The target, a TCDD-inducible poly [ADP-ribose] polymerase sequence from oysters (Ostreidae): MNNFYDSGRLSEKAKAAKFQTTQRGVMIPSDWVKMDRGEPYKRVLLSSDGGNGMMEKEYQMVAEKFKKTLGQAKILQIERVQNPYYWECYQLKKLRLEQQYGGSGCSNEKELFHGTLPTYVDVICKDNLDFRLAGERVGTLFGKGTYFAIDAKYSDLYSQVDKEKNKFMFLVKVLCGKCALGDTKYSRPPPVDPKNPTSELYDCCVDNVDNPRVFCVFDRNQYYPQYLIKYK

The starting design, a 76-residue minibinder: MTPEELEAIARGLPMVPDSAVEALRRGDAEAFIAALLRFFGGSTEKVRALLELDREFNPKYPPEAFRRFMEILDRS

Predicted complex (target, then binder):
Amino acid sequence: MNNFYDSGRLSEKAKAAKFQTTQRGVMIPSDWVKMDRGEPYKRVLLSSDGGNGMMEKEYQMVAEKFKKTLGQAKILQIERVQNPYYWECYQLKKLRLEQQYGGSGCSNEKELFHGTLPTYVDVICKDNLDFRLAGERVGTLFGKGTYFAIDAKYSDLYSQVDKEKNKFMFLVKVLCGKCALGDTKYSRPPPVDPKNPTSELYDCCVDNVDNPRVFCVFDRNQYYPQYLIKYK
Amino acid sequence: MTPEELEAIARGLPMVPDSAVEALRRGDAEAFIAALLRFFGGSTEKVRALLELDREFNPKYPPEAFRRFMEILDRS
Repeated sequence: MNNFYDSGRLSEKAKAAKFQTTQRGVMIPSDWVKMDRGEPYKRVLLSSDGGNGMMEKEYQMVAEKFKKTLGQAKILQIERVQNPYYWECYQLKKLRLEQQYGGSGCSNEKELFHGTLPTYVDVICKDNLDFRLAGERVGTLFGKGTYFAIDAKYSDLYSQVDKEKNKFMFLVKVLCGKCALGDTKYSRPPPVDPKNPTSELYDCCVDNVDNPRVFCVFDRNQYYPQYLIKYK
Repeated sequence: MTPEELEAIARGLPMVPDSAVEALRRGDAEAFIAALLRFFGGSTEKVRALLELDREFNPKYPPEAFRRFMEILDRS
């Protein structure tokens, strides 16, 4: 972590390469703002004021995806979540799946929505989504994991209001990999070969293999809560 | 409802409480809607939206079941 958190000095390698990296050399996205030493995560407000910057383009990309199915909602703000530890975990898992499935782009990476309680927002930004709480608020029909939806309108059903009537939803990077039909009995994905329980496992479970709407993921390294949308 | 019809409805509801799934599996529409209402804080609008999304995505959704659920919800 010294390369990224050393706000007063860059490492010799980072200075030469004009990039920031994690302690293990995983590339930090070039659009991340610098973080203070010891800061485990940062919520970075994206500009919506009509400026020409890369932040406005980033805002519009997220807003367009959100409004595609939830166009009547009023977006109050969009924040980028910067968590170097969980970013590294996610990128390493992505590389592993890409090696497993034959190269770059083979991880079946998607951007999916996750609605939540306002009181969980900070802990999700800090500690990532925690599938161990999966059965406390919703059923586990496709397995005991973390649930994501393609459509914001579906995830909105699961977003709760705070006392000011505001709601929160994450747009999450998710490594879906090979998808299986879900089952309430699953605490992990099923084996690809059902006759051989020690064989390779699927990577996530879905409601419909041919046209998935909802994804259940069991490995915390397969998702990264990248954007936080505050709305009404 | 047949067991096949009940399974079709249940598979479109991946994120509902177990008590709702159990009521649905035994054919108890009143208990099913009541469980959904409790889960969504009494919001008939959220329960209606959920059931409409389930029907939209499920070509085998039994029309009589949907009508029955809406009737129960409307008097709740």

The site combines a target helix carrying Lys153, Tyr154, Leu157 and Tyr158 with a strand running from Val138 to Thr140 and the loops nearby. The binder's short strand, Met15 and Val16, lies along the target's strand, while its third and fourth helices supply most of the side chains facing the target's helix. Throughout, residues numbered above 100 belong to the target and the rest to the binder.

All structures and effects described here are computed predictions, and real binding may differ. Each design is made from the best one so far, called the working design, and compared with it.

If the starting binder is edited by Leu50→Asp, it is predicted to bind far less strongly. Leu50, in the fourth helix, rests against the target's Tyr154 and Leu157, and with aspartate there no reliable complex emerges. The likely reason is that a charged group loses its surrounding water on this greasy surface and gets nothing in return. The swap is dropped.

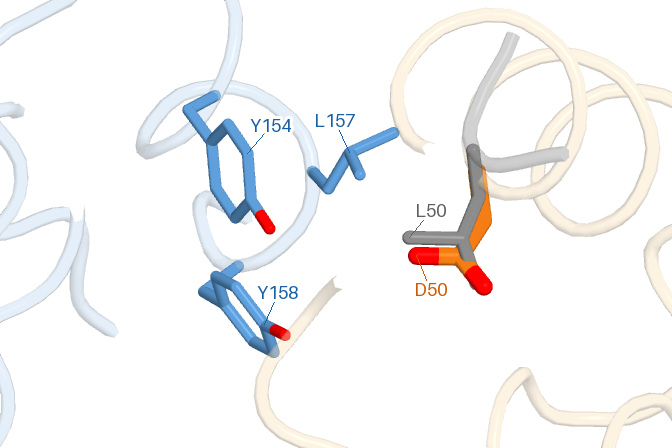
Leu50→Asp beside Tyr154, Leu157 and Tyr158, with the old side chain gray, the new one orange and the target's residues blue. In every panel, a dashed line is a polar contact in that particular model; a bond that most other predictions lack is treated as absent in the text.

For the binder carrying Met15→Phe and Val16→Phe, predicted association is strongly disfavored relative to the working design. Met15 sits among the target's Val138, Tyr147 and Tyr158, and Val16 forms a backbone hydrogen bond with Gly139. The new binder finds no convincing placement. Rigid rings may be too bulky for this close approach, though either swap could be responsible. Neither is kept.

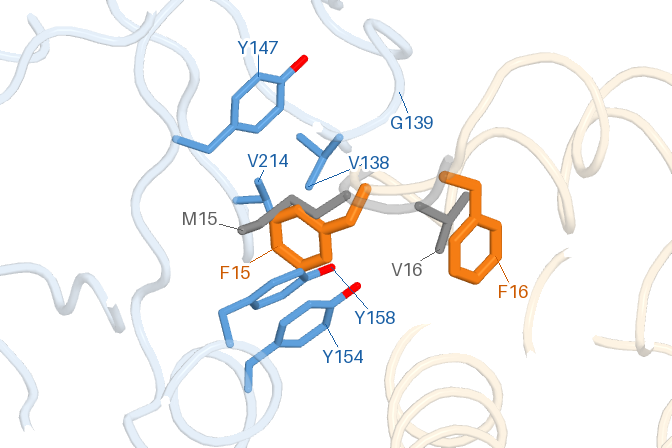
Met15→Phe and Val16→Phe near the target's Val138, Gly139, Tyr147 and Tyr158.

Combining Ala10→Glu, Pro14→Gly and Phe57→Trp yields a binder expected to grip the target more firmly. Proline has no backbone NH to donate, whereas glycine does. Position 14 gives up its packing against the target's Phe142, Tyr154 and Val214 and gains a backbone hydrogen bond with Leu141. In the fourth helix, Trp57 keeps phenylalanine's contact with Arg213 and also reaches Tyr154 and Val214, plausibly taking over surface that the proline leaves.

Glu10, in the first helix, brushes Leu141 much as alanine does and just reaches Phe142, while the binder's Leu13 settles onto Leu141. The credit cannot be divided, and all three swaps enter the working design.

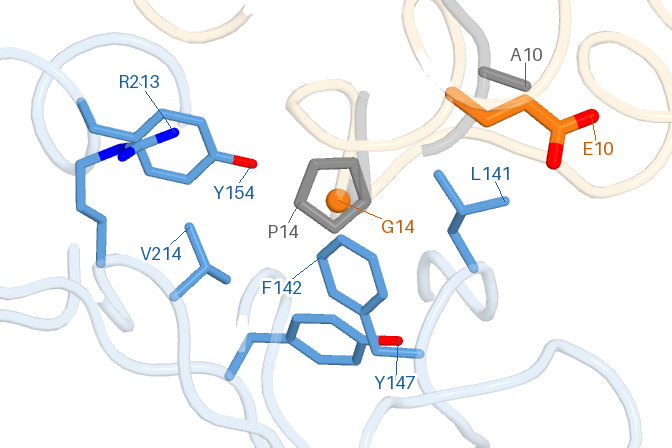
Pro14→Gly and Ala10→Glu, with the target's Leu141, Phe142, Tyr154 and Val214.

When Arg11→Ala, Arg38→Leu, Glu56→Trp and Asn58→Gln are introduced, predicted binding declines sharply, and no dependable complex forms. In the working design, loop residue Arg11 grazes the target's Phe142 and Asp207, Glu56 makes a salt bridge with Lys153, and Arg38 and Asn58 have no lasting contact. Losing the salt bridge, or forcing a large ring into its place, may contribute, but the cause is not isolated. All four are discarded.

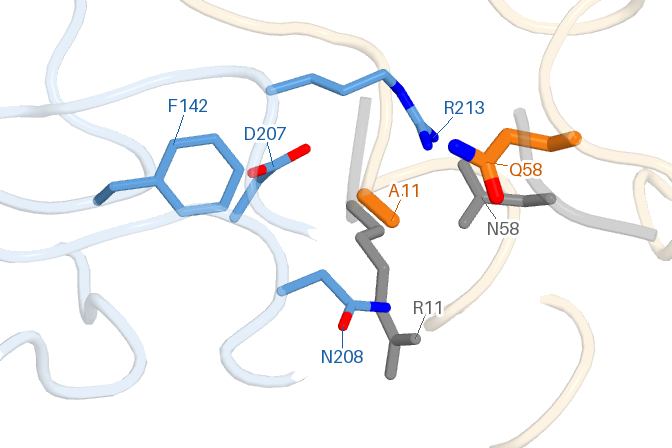
Arg11→Ala and Asn58→Gln, with the target's Phe142, Asp207, Asn208 and Arg213.

If the binder is edited by Gly12→Leu and Met15→Thr, it is expected to bind less strongly. Position 12, in the loop, loses its light touch on the target's Tyr154. Thr15 keeps methionine's neighbors and adds Val138 and a backbone hydrogen bond to Tyr154. In the fourth helix, Leu50 gains Tyr154, and Leu53 replaces Lys46 against Leu157.

These contacts do not explain the decline. A small, polar threonine may fill the hydrophobic space poorly, or the loop may need glycine's flexibility. The working design stays as it is.

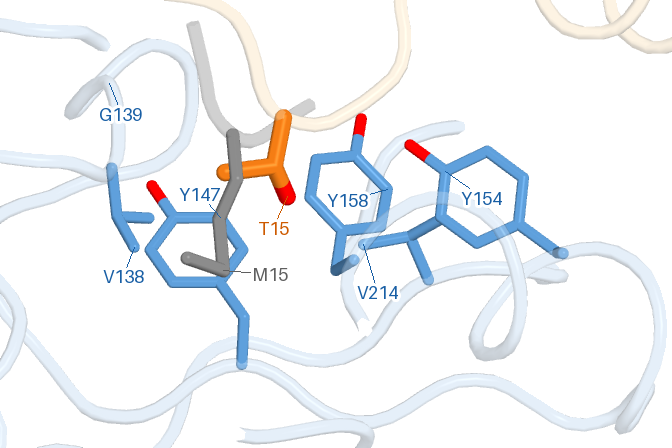
Met15→Thr among the target's Val138, Tyr147, Tyr154 and Tyr158.

For the binder carrying Arg11→Met and Val16→Leu, modelled association is heavily disfavored. Arg11 only skims the target's Phe142 and Asp207, and Val16 lies lightly along Val138 to Thr140, yet replacing them leaves no trustworthy placement. Leucine lacks valine's branch at the beta carbon, a feature that suits strands, but the loss of arginine could matter as much. Both swaps are set aside.

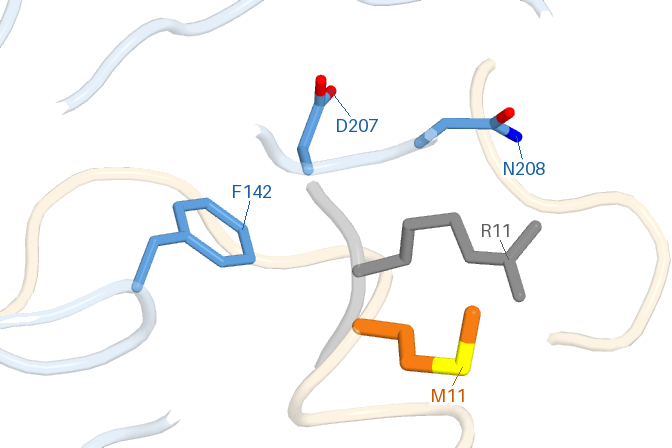
Arg11→Met near the target's Phe142, Asp207 and Asn208.

Arg25→Asp yields a binder predicted to hold the target less firmly. From the second helix, arginine just reaches the target's Leu141 and Thr184, while the shorter aspartate makes no lasting contact. So faint a contact is an incomplete explanation, and the charge reversal may also count. Arg25 stays.

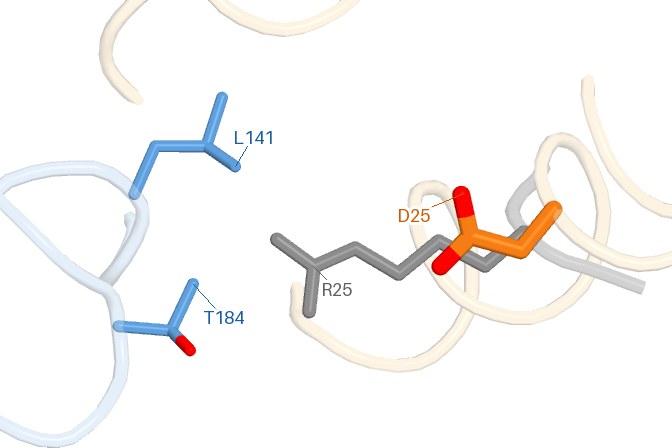
Arg25→Asp beside the target's Leu141 and Thr184.

When Arg11→Gly, Leu13→Phe, Val16→Pro and Phe39→Tyr are introduced, predicted binding falls steeply, and the binder shifts on the target. Gly11 loses arginine's light contacts. Leu13 packs against the target's Leu141 and hydrogen-bonds through its backbone to Tyr154, whereas Phe13 merely grazes Tyr154. Pro16 leans on Leu141 but has no NH for strand pairing, and Tyr39 keeps phenylalanine's contact with Tyr158.

In the shifted position, Gly14 and Leu50 engage Tyr154 and Asp54 forms a salt bridge with Arg213, but Trp57 leaves Tyr154 and Lys46 stops packing against Leu157. The new contacts apparently fail to repay the disruption, and none of the swaps is retained.

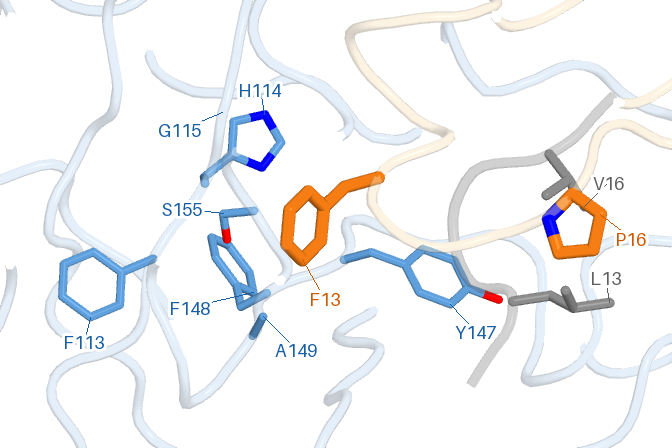
Leu13→Phe and Val16→Pro, with the old binder laid onto the new pose and target residues including Phe113, Tyr147, Phe148 and Ser155.

If the binder is edited by Ala49→Thr, it is predicted to bind more strongly. Alanine, in the fourth helix, scarcely reaches the target's Leu157, while threonine packs against both Leu157 and Lys153. The slightly larger side chain probably fills a gap between the helices. The gain comes even though Glu56 loses its salt bridge to Lys153, so that bridge appears dispensable. Thr49 joins the working design.

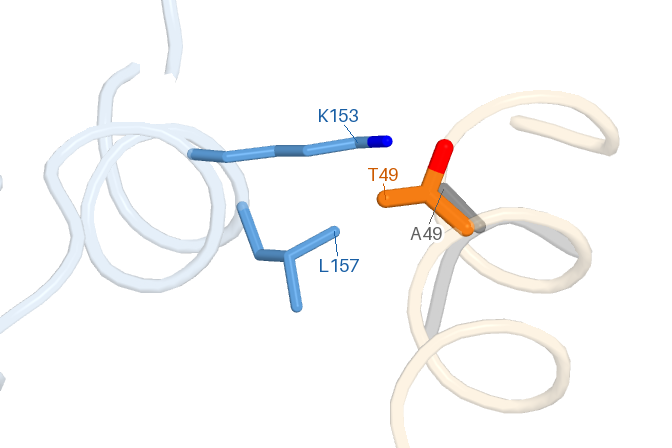
Ala49→Thr against the target's Lys153 and Leu157.

For the binder carrying Glu7→Lys and Val16→Ile, predicted association is favored over the working design. Position 7, in the first helix, has no lasting target contact with either residue. Ile16 keeps valine's backbone hydrogen bond with the target's Gly139 and its packing against Leu141. Isoleucine preserves the beta branch while adding a carbon, which may improve the fit, but the contacts are unchanged and the new charge at position 7 could also help. Both are carried forward.

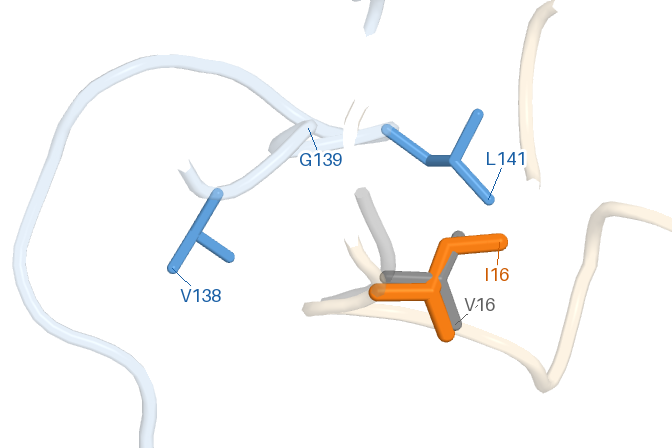
Val16→Ile alongside the target's Val138, Gly139 and Leu141.

Leu50→Ile yields a binder expected to grip far less firmly. Both side chains touch the target's Leu157, but the binder's Ile16 now loses its packing against Leu141. Isoleucine branches closer to the backbone and may seat the helix differently, with effects across the interface. Taken with the aspartate result, this suggests that position 50 needs leucine's shape as well as its hydrophobicity. Leucine is retained.

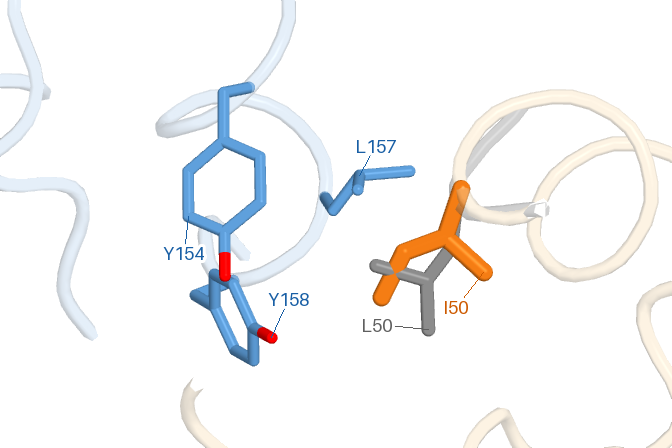
Leu50→Ile beside the target's Tyr154, Leu157 and Tyr158.

When Asp18→Lys is introduced, predicted binding holds about steady. Aspartate, in the second helix, hydrogen-bonds to the backbone of the target's Gly139. Lysine packs against that residue instead, and the binder's Leu50 picks up Tyr154. The exchange seems roughly even, so the working design is unchanged.

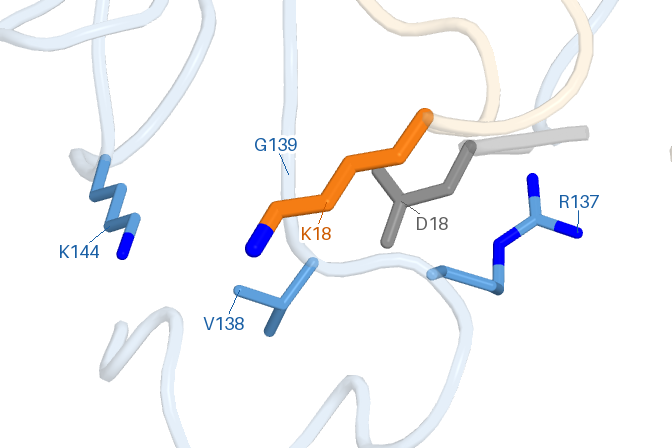
Asp18→Lys near the target's Arg137, Val138 and Gly139.

If the binder is edited by Met15→Ile, Asp18→Lys, Glu22→Ala and Asp54→Ala, it is expected to bind more strongly. Ile15 preserves methionine's packing against the target's Val138, Tyr147 and Tyr158, and its backbone hydrogen bond to Tyr158. Lys18 trades aspartate's bond to Gly139 for hydrogen bonds to the backbones of Glu136 and Arg137, and packs against Arg137 and Val138. The binder's Leu50 again gains Tyr154.

Positions 22 and 54 make no lasting contact before or after, although removing their acids changes the binder's charge and may steady its helices. Lys18 alone makes little difference, so the gain presumably needs at least one of the other swaps. All four enter the working design.

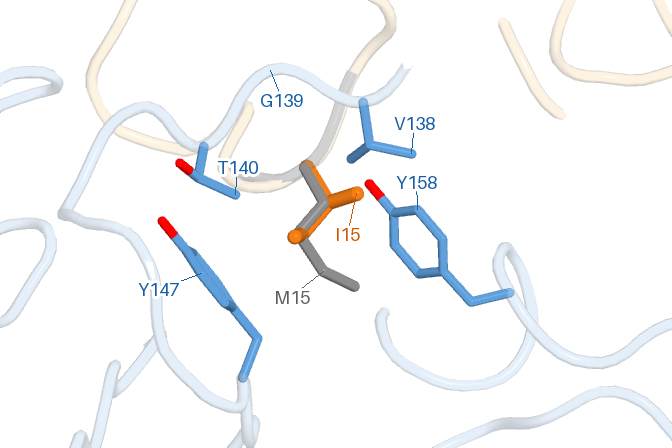
Met15→Ile among the target's Val138, Tyr147 and Tyr158.

For the binder carrying Pro63→Glu, predicted association is on par with the working design. Neither residue at this fifth-helix position makes a lasting target contact, which fits the lack of effect. Proline stays.

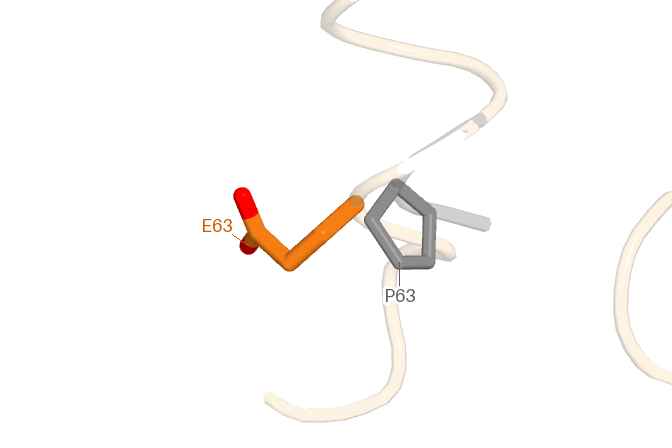
Pro63→Glu, with no target residue close enough to be drawn.

Pairing Ile15→Met with Lys18→Pro yields a binder predicted to grip about as firmly. Met15 keeps the target's Tyr147 and Tyr158, exchanges Val138 for Gly139 and adds a backbone hydrogen bond to Tyr154. Pro18 loses all of lysine's contacts. Unless the two swaps offset each other, neither Ile15 nor Lys18 is essential, which hints that the alanines at 22 and 54 contribute to the earlier gain. The pair is not adopted.

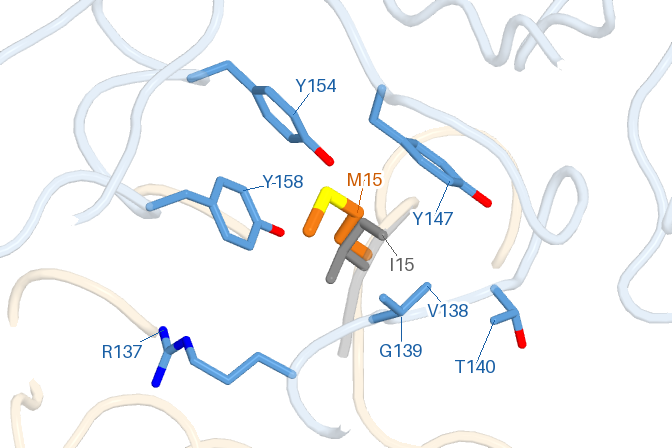
Ile15→Met with the target's Gly139, Tyr147, Tyr154 and Tyr158.

The best design overall carries Glu7→Lys, Ala10→Glu, Pro14→Gly, Met15→Ile, Val16→Ile, Asp18→Lys, Glu22→Ala, Ala49→Thr, Asp54→Ala and Phe57→Trp. It is predicted to bind far better than the starting design, with a confidently modelled interface.

Its sequence: MTPEELKAIERGLGIIPKSAVAALRRGDAEAFIAALLRFFGGSTEKVRTLLELAREWNPKYPPEAFRRFMEILDRS

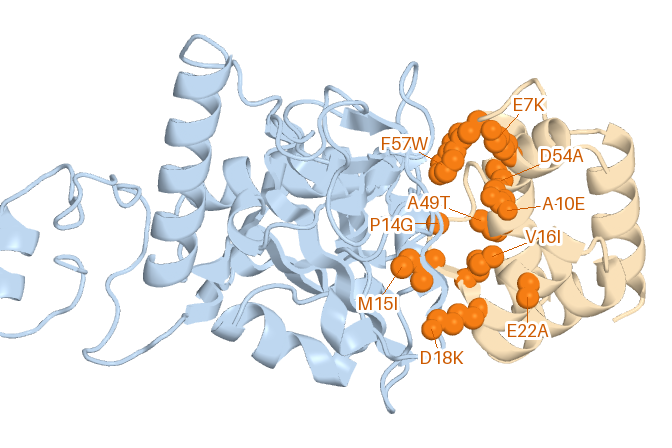
The whole final complex, with the target pale blue, the binder pale orange and the side chains that differ from the start as orange spheres.

For this target, the predictions favor backbone pairing along its strand together with close hydrophobic packing on its helix. On the strand side, the binder's Gly14 and Ile16 hydrogen-bond with the target's Leu141 and Gly139, Leu13 covers Leu141, and isoleucine or methionine at 15 sits against Tyr147 and Tyr158. On the helix side, Phe39, Phe40, Lys46, Thr49, Leu50 and Leu53 cover the target's Lys153, Tyr154, Leu157 and Tyr158, while Trp57 extends the patch to Arg213 and Val214. The clearest single-swap evidence supports leucine at 50, threonine over alanine at 49, and arginine over aspartate at 25. Positions 18 and 63 appear tolerant.

The predictions disfavor aspartate or isoleucine at 50. They also caution against phenylalanine at 13, phenylalanine or threonine at 15, phenylalanine, leucine or proline at 16, and replacing Arg11 or Gly12, although each of these is tested only alongside other swaps.